# Tuning a minibinder against a GGDEF domain-containing protein

An arginine near the start of the target chain stands out as a positive charge in a site rich in acidic and hydrophobic side chains. The target is a GGDEF domain-containing protein from Pseudomonadota, and the binder is a 94-residue minibinder. Nothing here is measured; every structure and every effect on binding is predicted.

Target sequence: MPNRALFFDRFQQVIAQSLRNKKKTALLFIDLDGFKRVNDTLGHDAGDSVLKAVANRLTSLVRKSDTVARLGGDEFVLLLREVELVQDVLNMAQKIIDTLGKKVQLESGEAPKIGASIGISICPDNGVNLDELLMAADQAMYQSKERGKNTFTLAAVIEK

Starting binder: MSVEEARERLRKELEKMKELFGDDVLFGMENPESLLELNKKEPERYDRLIDWLMRLLVRKAIENGEEEKKELIIEEFKKLKKEFLEVVEARKKQ

In silico complex, binder last:
Amino acid sequence: MPNRALFFDRFQQVIAQSLRNKKKTALLFIDLDGFKRVNDTLGHDAGDSVLKAVANRLTSLVRKSDTVARLGGDEFVLLLREVELVQDVLNMAQKIIDTLGKKVQLESGEAPKIGASIGISICPDNGVNLDELLMAADQAMYQSKERGKNTFTLAAVIEK
Amino acid sequence: MSVEEARERLRKELEKMKELFGDDVLFGMENPESLLELNKKEPERYDRLIDWLMRLLVRKAIENGEEEKKELIIEEFKKLKKEFLEVVEARKKQ
Repeated sequence: MPNRALFFDRFQQVIAQSLRNKKKTALLFIDLDGFKRVNDTLGHDAGDSVLKAVANRLTSLVRKSDTVARLGGDEFVLLLREVELVQDVLNMAQKIIDTLGKKVQLESGEAPKIGASIGISICPDNGVNLDELLMAADQAMYQSKERGKNTFTLAAVIEK
Repeated sequence: MSVEEARERLRKELEKMKELFGDDVLFGMENPESLLELNKKEPERYDRLIDWLMRLLVRKAIENGEEEKKELIIEEFKKLKKEFLEVVEARKKQ
């Protein structure tokens, strides 16, 4: 996965490209539901295996031009470039939830299941600045957790 | 203070935070030029982003059962903001 320092610079470059070519960019914040329980009940080796499986699944779902990065712990971020329709992002978010919800087969014989809570922000719909987009996606991810986890939330545009 | 001295202090503080809190604290800050430019051009947005990063680290510490680190995180972010400001101020004098 790409270096976290490069994520900030890449994100700013992608925002600049979106404004220049009038195409949208999507930022997805992903938090794994139930990951702490995997560590607590099956140990850190099991947790590491789950994280590796998640990283592999996410990388397989996106294009080479897109970015997958791990923020640390059980949090991931996706940067989807050149989005034509917001609905395509929502479809991808559901596909991520479905794919990550599949059991992870461990060598121990255990096959834990996890969920994913996803927050989505869209450049330029939710802002054109890095801070606005990061905070909107984070807030939307928190709303997904409050709505019962294992779902996604598109960041709202504040009217008036 | 020279721009080079201020930038070295900022780098040292970022490394200290990595040692204290792990790699997670450095999300987007290992190459701080984007944040330095934001601090110069739009300090209110810079303040919101830095505060958000602090809150994110506090949230992760609580989730990991390390709530005792909350006050240390806040103190180190106060120092970090000072070092960012010193670089911005040094560049104005050049």

The starting binder sets a loop against the target's Arg4 and Phe8, while its third helix runs past the target's Glu75, Asp131 and Asp138. Each round mutates the working design, the best binder so far, and is compared with it.

## Round 1: p.Arg45Gly + p.Lys60Ser

Carrying p.Arg45Gly + p.Lys60Ser, the binder is predicted to bind far more weakly than the starting design. In helix 3, Arg45 originally hydrogen-bonds to target Asn129 and rests against target Asp131, while Lys60 only grazes target Glu75. The variant cannot be placed reliably. Glycine may both remove contacts and loosen the helix, but the mutations are not tested separately. Neither is kept.

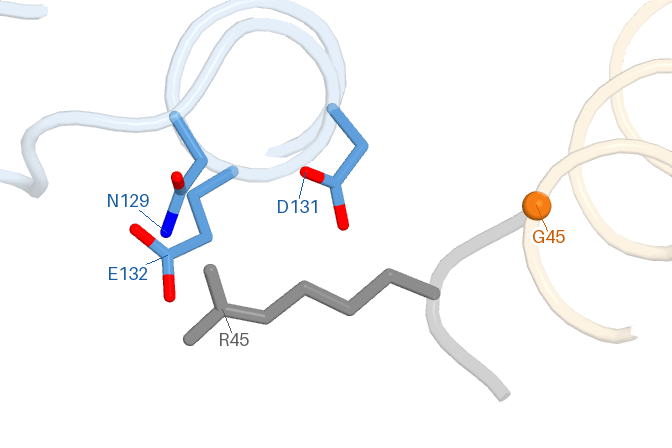
Close-up of p.Arg45Gly laid onto the earlier pose, with the old side chain gray, the new residue orange and target Asn129, Asp131 and Glu132 blue. Only one of the repeated predictions is pictured each time, with dashes for its possible hydrogen bonds; only those that persist from model to model count as bonds in the text.

## Round 2: p.Glu30Arg + p.Arg48Phe

The predicted effect of p.Glu30Arg + p.Arg48Phe on binding is unfavorable. Beforehand, the binder's loop residue Glu30 lies against target Ala5, and its helical Arg48 forms a salt bridge with target Asp131. No dependable pose emerges afterward. Phenylalanine cannot replace that bridge, and reversing a loop charge may add to the cost. The starting design stays.

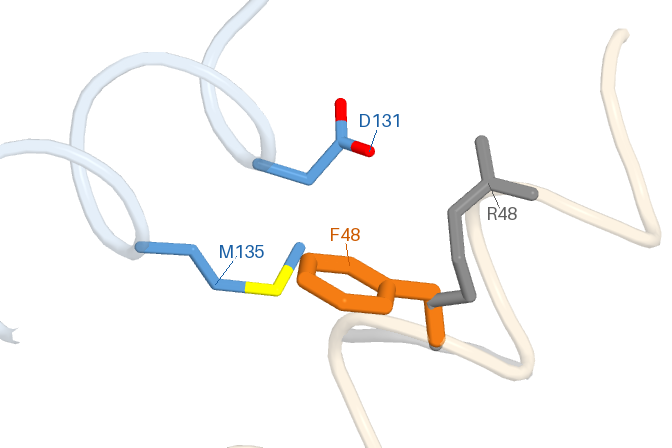
The p.Arg48Phe mutation, overlaid on the earlier pose beside target Asp131 and Met135.

## Round 3: p.Phe27His + p.Arg59Leu

In the binder, p.Phe27His + p.Arg59Leu greatly weakens predicted binding. Loop residue Phe27 normally nestles against target Phe7, Phe8 and Leu71, and Arg59 in helix 3 pairs with target Glu75 and Asp138. The new arrangement is uncertain, but a polar ring facing hydrophobic residues and a leucine facing acids both look mismatched. The pair is dropped.

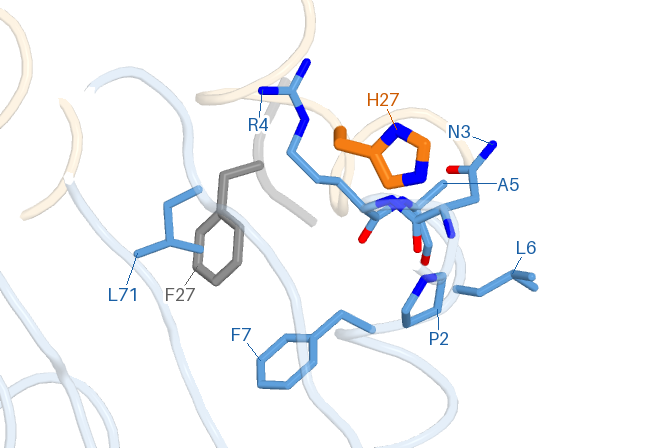
The p.Phe27His mutation on the earlier pose, among target residues including Arg4, Phe7 and Leu71.

## Round 4: p.Phe27Ala + p.Arg59Phe

With p.Phe27Ala + p.Arg59Phe, the modelled interaction is far weaker than the working design's. Alanine removes the binder's ring from the hydrophobic patch, and phenylalanine offers no charge to target Glu75 and Asp138. Again the pose is unresolved, and because the same positions change together, their separate costs remain unknown. Neither mutation carries forward.

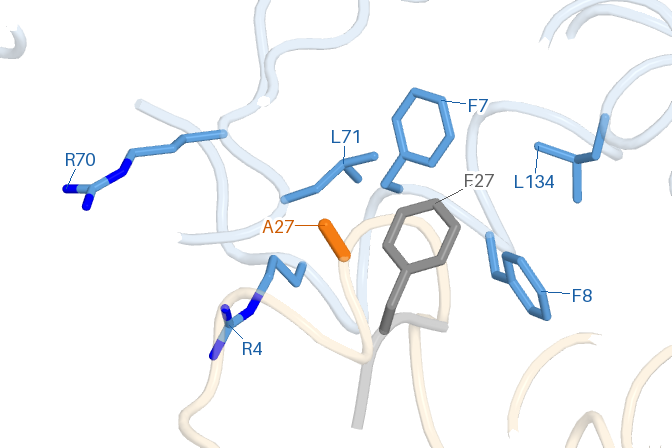
The p.Phe27Ala mutation on the earlier pose, near target Phe7, Phe8, Leu71 and Leu134.

## Round 5: p.Leu56Gln + p.Lys60Ser

The prediction for p.Leu56Gln + p.Lys60Ser marks its effect on binding as unfavorable. Both original helix 3 residues merely brush target Glu75, and the variant has no trustworthy placement, so the contacts do little to explain the loss. The starting design remains the working design.

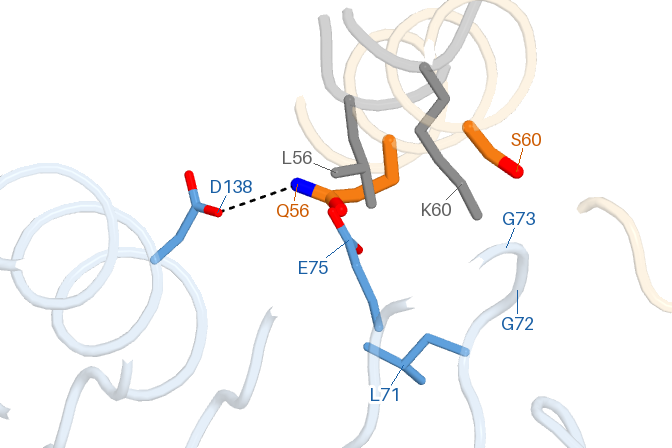
The p.Leu56Gln + p.Lys60Ser pair near target Leu71, Glu75 and Asp138.

## Round 6: p.Trp52Tyr + p.Leu56Arg

Introducing p.Trp52Tyr + p.Leu56Arg greatly strengthens predicted binding. In helix 3, Trp52 covers target Phe29, Leu134, Met135 and Asp138; the smaller tyrosine retains Met135 and Asp138, including the hydrogen bond to the latter. Where the binder's Leu56 hardly reached the target, Arg56 forms salt bridges with target Glu75 and Asp138.

The pose shifts: binder Phe27 trades target Phe7 for Phe29, and binder Leu35 leaves target Phe8. Placing a positive charge between acids plausibly helps, although tyrosine may contribute too. Both mutations enter the working design.

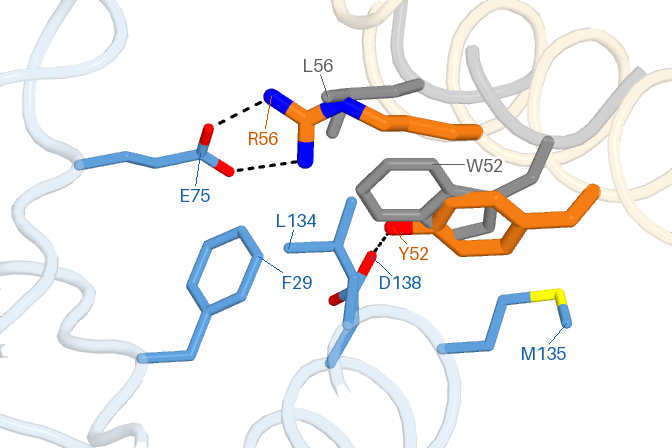
The p.Trp52Tyr + p.Leu56Arg pair with target Phe29, Glu75, Leu134, Met135 and Asp138.

## Round 7: p.Lys60Glu + p.Glu63Arg

Carrying p.Lys60Glu + p.Glu63Arg, the binder is expected to hold the target far more weakly than the working design does. In helix 3, Lys60 now pairs with target Glu75; glutamate reaches target Arg4 instead but puts like charges side by side. Binder position 63, previously without steady contact, gains bridges to target Asp31, Asp74 and Glu75.

Meanwhile, binder Phe27 loses target Phe29 and Leu71, and binder Tyr52 loses its hydrogen bond. New salt bridges apparently cannot offset the repulsion and disruption. The pair is discarded.

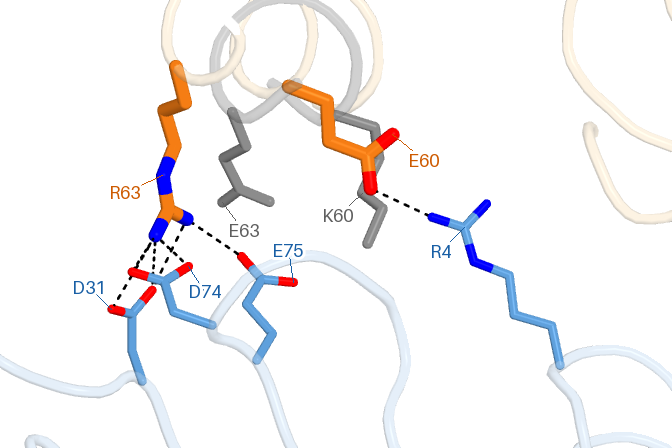
The p.Lys60Glu + p.Glu63Arg pair with target Arg4, Asp31, Asp74 and Glu75, the old binder overlaid on the new pose.

## Round 8: p.Asp23Gln + p.Arg56Lys

The computed effect of p.Asp23Gln + p.Arg56Lys on binding is unfavorable. Binder loop position 23 has no lasting contact in either model, and Lys56 preserves the bridges to target Glu75 and Asp138. However, binder Phe27 slips off target Phe29, Leu71 and Leu134. Arginine's broad, flat tip may support the pose better than lysine's, though this pair cannot establish that. Both mutations are dropped.

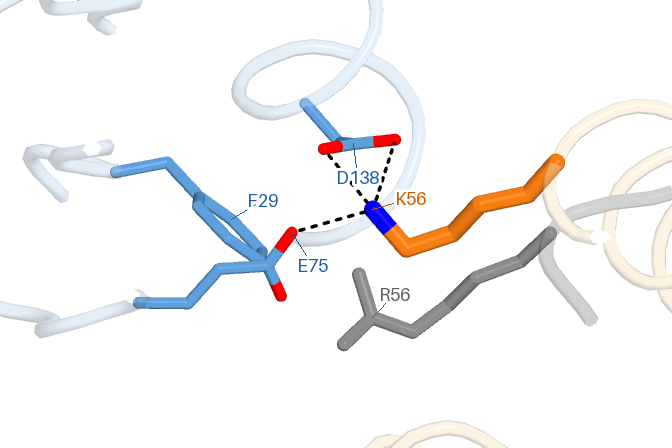
The p.Arg56Lys mutation beside target Phe29, Glu75 and Asp138.

## Round 9: p.Arg56Asn + p.Arg59Lys

In helix 3, p.Arg56Asn + p.Arg59Lys sharply weakens modelled binding. The binder's Arg56 bridges target Glu75 and Asp138, while its Arg59 pairs with Asp138 and leans on target Tyr142. The variant finds no convincing pose. Short, neutral asparagine and narrower lysine probably serve this acidic patch poorly, and both arginines stay.

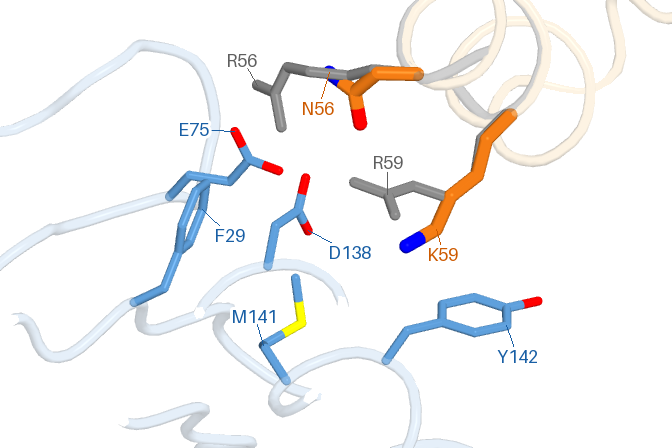
The p.Arg56Asn + p.Arg59Lys pair on the earlier pose, near target Glu75, Asp138 and Tyr142.

## Round 10: p.Phe27Tyr + p.Leu49Phe

With p.Phe27Tyr + p.Leu49Phe, the predicted interaction is stronger than the working design's. In the binder loop, Tyr27 keeps target Arg4, Phe29 and Leu71 and exchanges Leu134 for Phe8, which binder Glu30 also now touches. In helix 3, Leu49 meets only target Asp131, whereas Phe49 extends to target Leu134 and Met135. The larger side chain plausibly covers more hydrophobic surface, but either mutation could be responsible. Both carry forward.

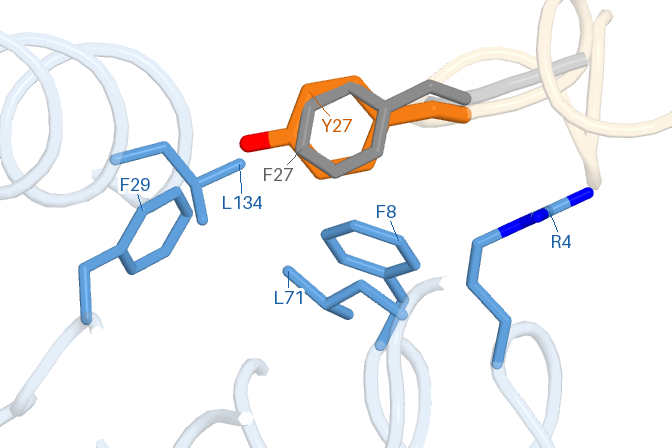
The p.Phe27Tyr mutation among target Arg4, Phe8, Phe29, Leu71 and Leu134.

## Round 11: p.Asp23Gln + p.Lys60Tyr

For p.Asp23Gln + p.Lys60Tyr, the predicted effect on binding is strongly unfavorable. Binder Asp23 now holds target Arg4 through a backbone hydrogen bond and a salt bridge; glutamine keeps only the former. Binder Tyr60 touches and hydrogen-bonds to target Glu75, replacing lysine's salt bridge, and binder Glu30 leaves target Phe8. Neutral contacts seem a poor exchange for charge pairs here, and neither mutation is kept.

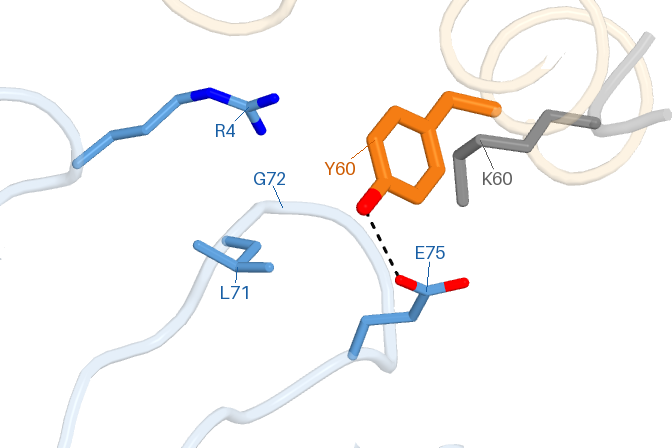
The p.Lys60Tyr mutation with target Arg4, Leu71, Gly72 and Glu75.

## Round 12: p.Gly28Val + p.Met29Gly

In the binder loop, p.Gly28Val + p.Met29Gly strengthens predicted binding. Gly28 only skims target Phe8, and neither Met29 nor the new residues touch the target steadily. Their neighbors rearrange, however. Binder Val25 gains a backbone hydrogen bond to target Arg4, and binder Leu26 settles against target Arg4 and Phe8, while binder Tyr27 releases target Arg4 and Leu71. Moving the flexible glycine along by one position may let the loop adopt a better-fitting shape. Both mutations join the working design.

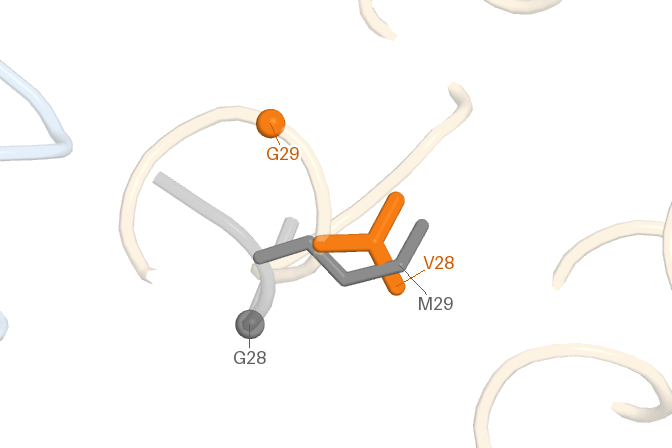
The p.Gly28Val + p.Met29Gly pair, the old binder overlaid on the new pose, with no target residue close enough to draw.

## Round 13: p.Val25Phe + p.Leu38Glu

Carrying p.Val25Phe + p.Leu38Glu, the binder forms a far weaker computed interaction than the working design. Loop position 25 keeps its backbone bond to target Arg4, while position 38 in helix 2 loses a faint touch on target Asp131. Binder Val28 and Arg45 gain contacts, but binder Tyr27 leaves target Phe8 and Leu130, and binder Glu30 loses its bridge to target Arg4. The damage therefore looks indirect. The pair is rejected.

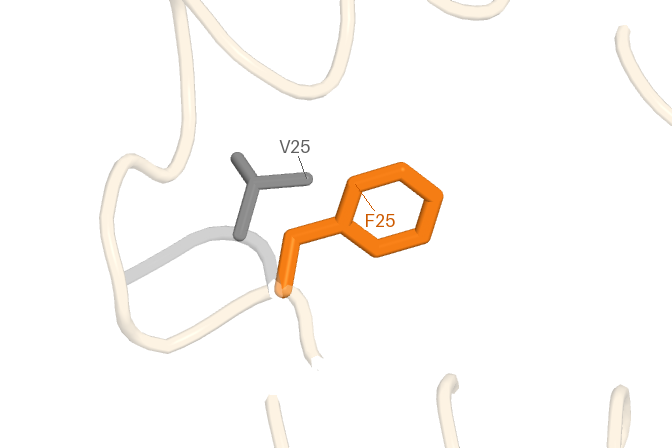
The p.Val25Phe mutation, with no target residue near enough to draw.

## Round 14: p.Glu30Gln + p.Glu63Pro

The prediction for p.Glu30Gln + p.Glu63Pro puts its effect on binding as strongly unfavorable. Binder Glu30 pairs with target Arg4 and rests on target Ala5, whereas binder Glu63 scarcely reaches target Lys36. The variant's placement is uncertain. Glutamine removes a paired charge and proline may distort helix 3, so either could matter. The working design is unchanged.

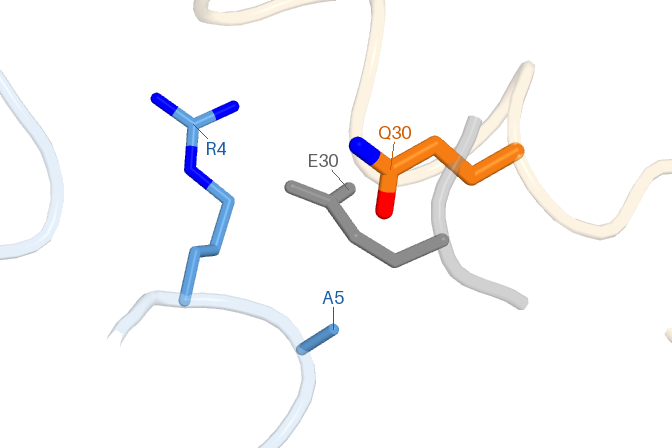
The p.Glu30Gln mutation beside target Arg4 and Ala5.

## Round 15: p.Leu26Ile + p.Tyr27Val

Introducing p.Leu26Ile + p.Tyr27Val greatly weakens expected binding. In the binder loop, Ile26 retains target Phe8 and Leu71 but loses Arg4. Binder Tyr27 lies against target Phe8 and Leu130, whereas valine just grazes Phe8. Binder Glu30 also detaches from target Arg4 and Ala5. These compact, beta-branched side chains probably fit the patch less well, despite new salt bridges elsewhere to target Arg70 and Asp31. Neither is retained.

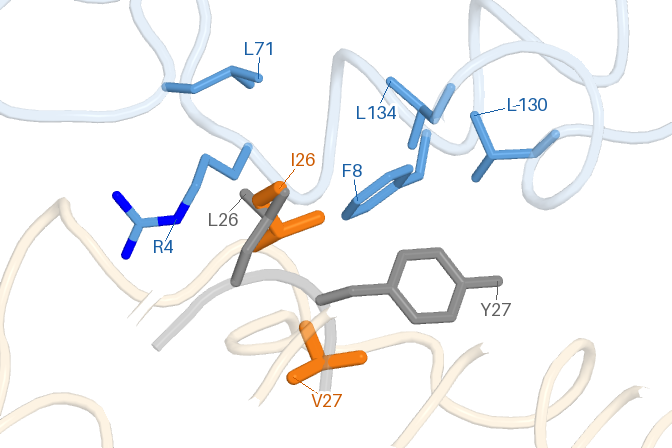
The p.Leu26Ile + p.Tyr27Val pair among target Arg4, Phe8, Leu71, Leu130 and Leu134.

## Round 16: p.Glu30Asp + p.Arg45Tyr

With p.Glu30Asp + p.Arg45Tyr, the modelled interaction is far weaker than the working design's. Binder Asp30 still pairs with target Arg4 but misses Ala5. Binder Tyr45 lies along target Asn129, Asp131 and Glu132, with a hydrogen bond to Asp131 replacing arginine's salt bridge. Binder Leu26 loses target Arg4, Phe8 and Leu71. The shorter acid may pull the loop out of place, or the change in helix 3 may unsettle the fit. Both are discarded.

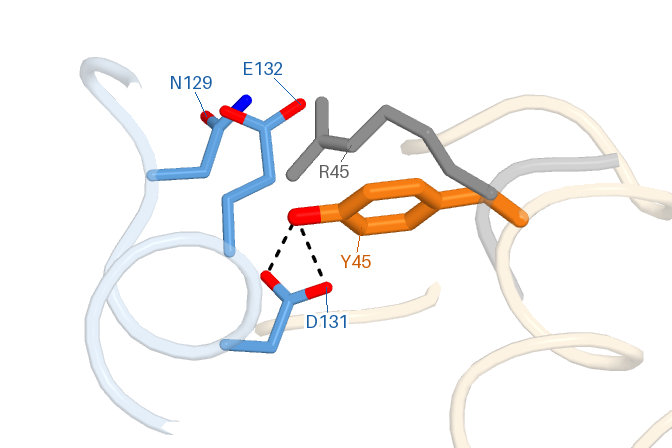
The p.Arg45Tyr mutation beside target Asn129, Asp131 and Glu132.

## Round 17: p.Leu26Phe + p.Glu30Gln

The computed effect of p.Leu26Phe + p.Glu30Gln on binding is strongly unfavorable. Where binder Leu26 fits against target Arg4, Phe8 and Leu71, phenylalanine only brushes Arg4. Binder Gln30 gives up the salt bridge and hardly meets target Ala5, and binder Val25 loses its backbone bond. Extra bulk, lost charge or both may dislodge the loop. The working design stands.

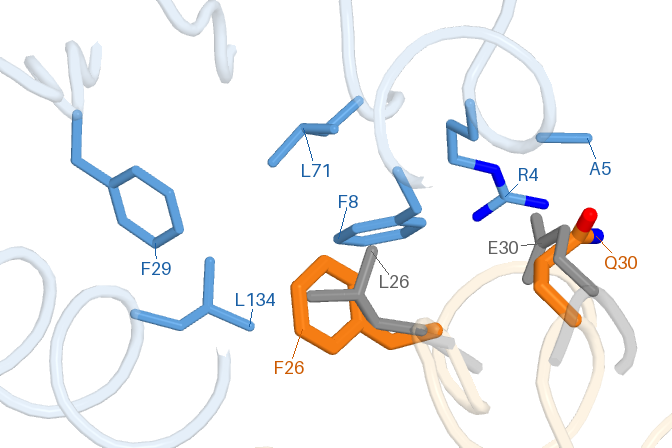
The p.Leu26Phe + p.Glu30Gln pair near target Arg4, Ala5, Phe8 and Leu71.

## The resulting design

The best design comes from round 12 and is predicted to bind far better than the start, with a confidently modelled interface. It carries p.Phe27Tyr + p.Gly28Val + p.Met29Gly + p.Leu49Phe + p.Trp52Tyr + p.Leu56Arg.

Final binder: MSVEEARERLRKELEKMKELFGDDVLYVGENPESLLELNKKEPERYDRFIDYLMRRLVRKAIENGEEEKKELIIEEFKKLKKEFLEVVEARKKQ

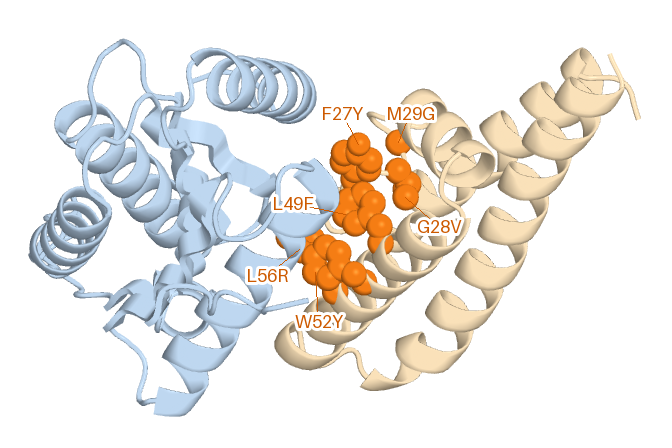
The whole final complex, with the target pale blue, the binder pale orange and side chains that differ from the start as orange spheres.

## What this target wants from a binder

Because every round pairs mutations, preferences at single positions are inferences. Along binder helix 3, the predictions favor positive charges facing the target's acids: Arg45 at Asp131, Arg56 at Glu75, Arg59 at Asp138, and Lys60 at Asp74 and Glu75. Among these, they favor aromatic rings, with binder Phe49 covering target Leu134 and Met135, and binder Tyr52 hydrogen-bonding to target Asp138.

Around target Arg4, they favor a binder loop offering backbone hydrogen bonds from positions 23 and 25 and a glutamate at 30. The binder's Leu26 and aromatic Tyr27 cover the hydrophobic patch around target Phe8, while its Val28 and Gly29 appear to shape the loop.

The predictions argue against neutralizing or reversing the paired charges, shrinking the ring at binder position 27, or reshaping the leucine at 26. They also disfavor new contacts, even salt bridges, that come at the expense of the loop's hydrophobic packing.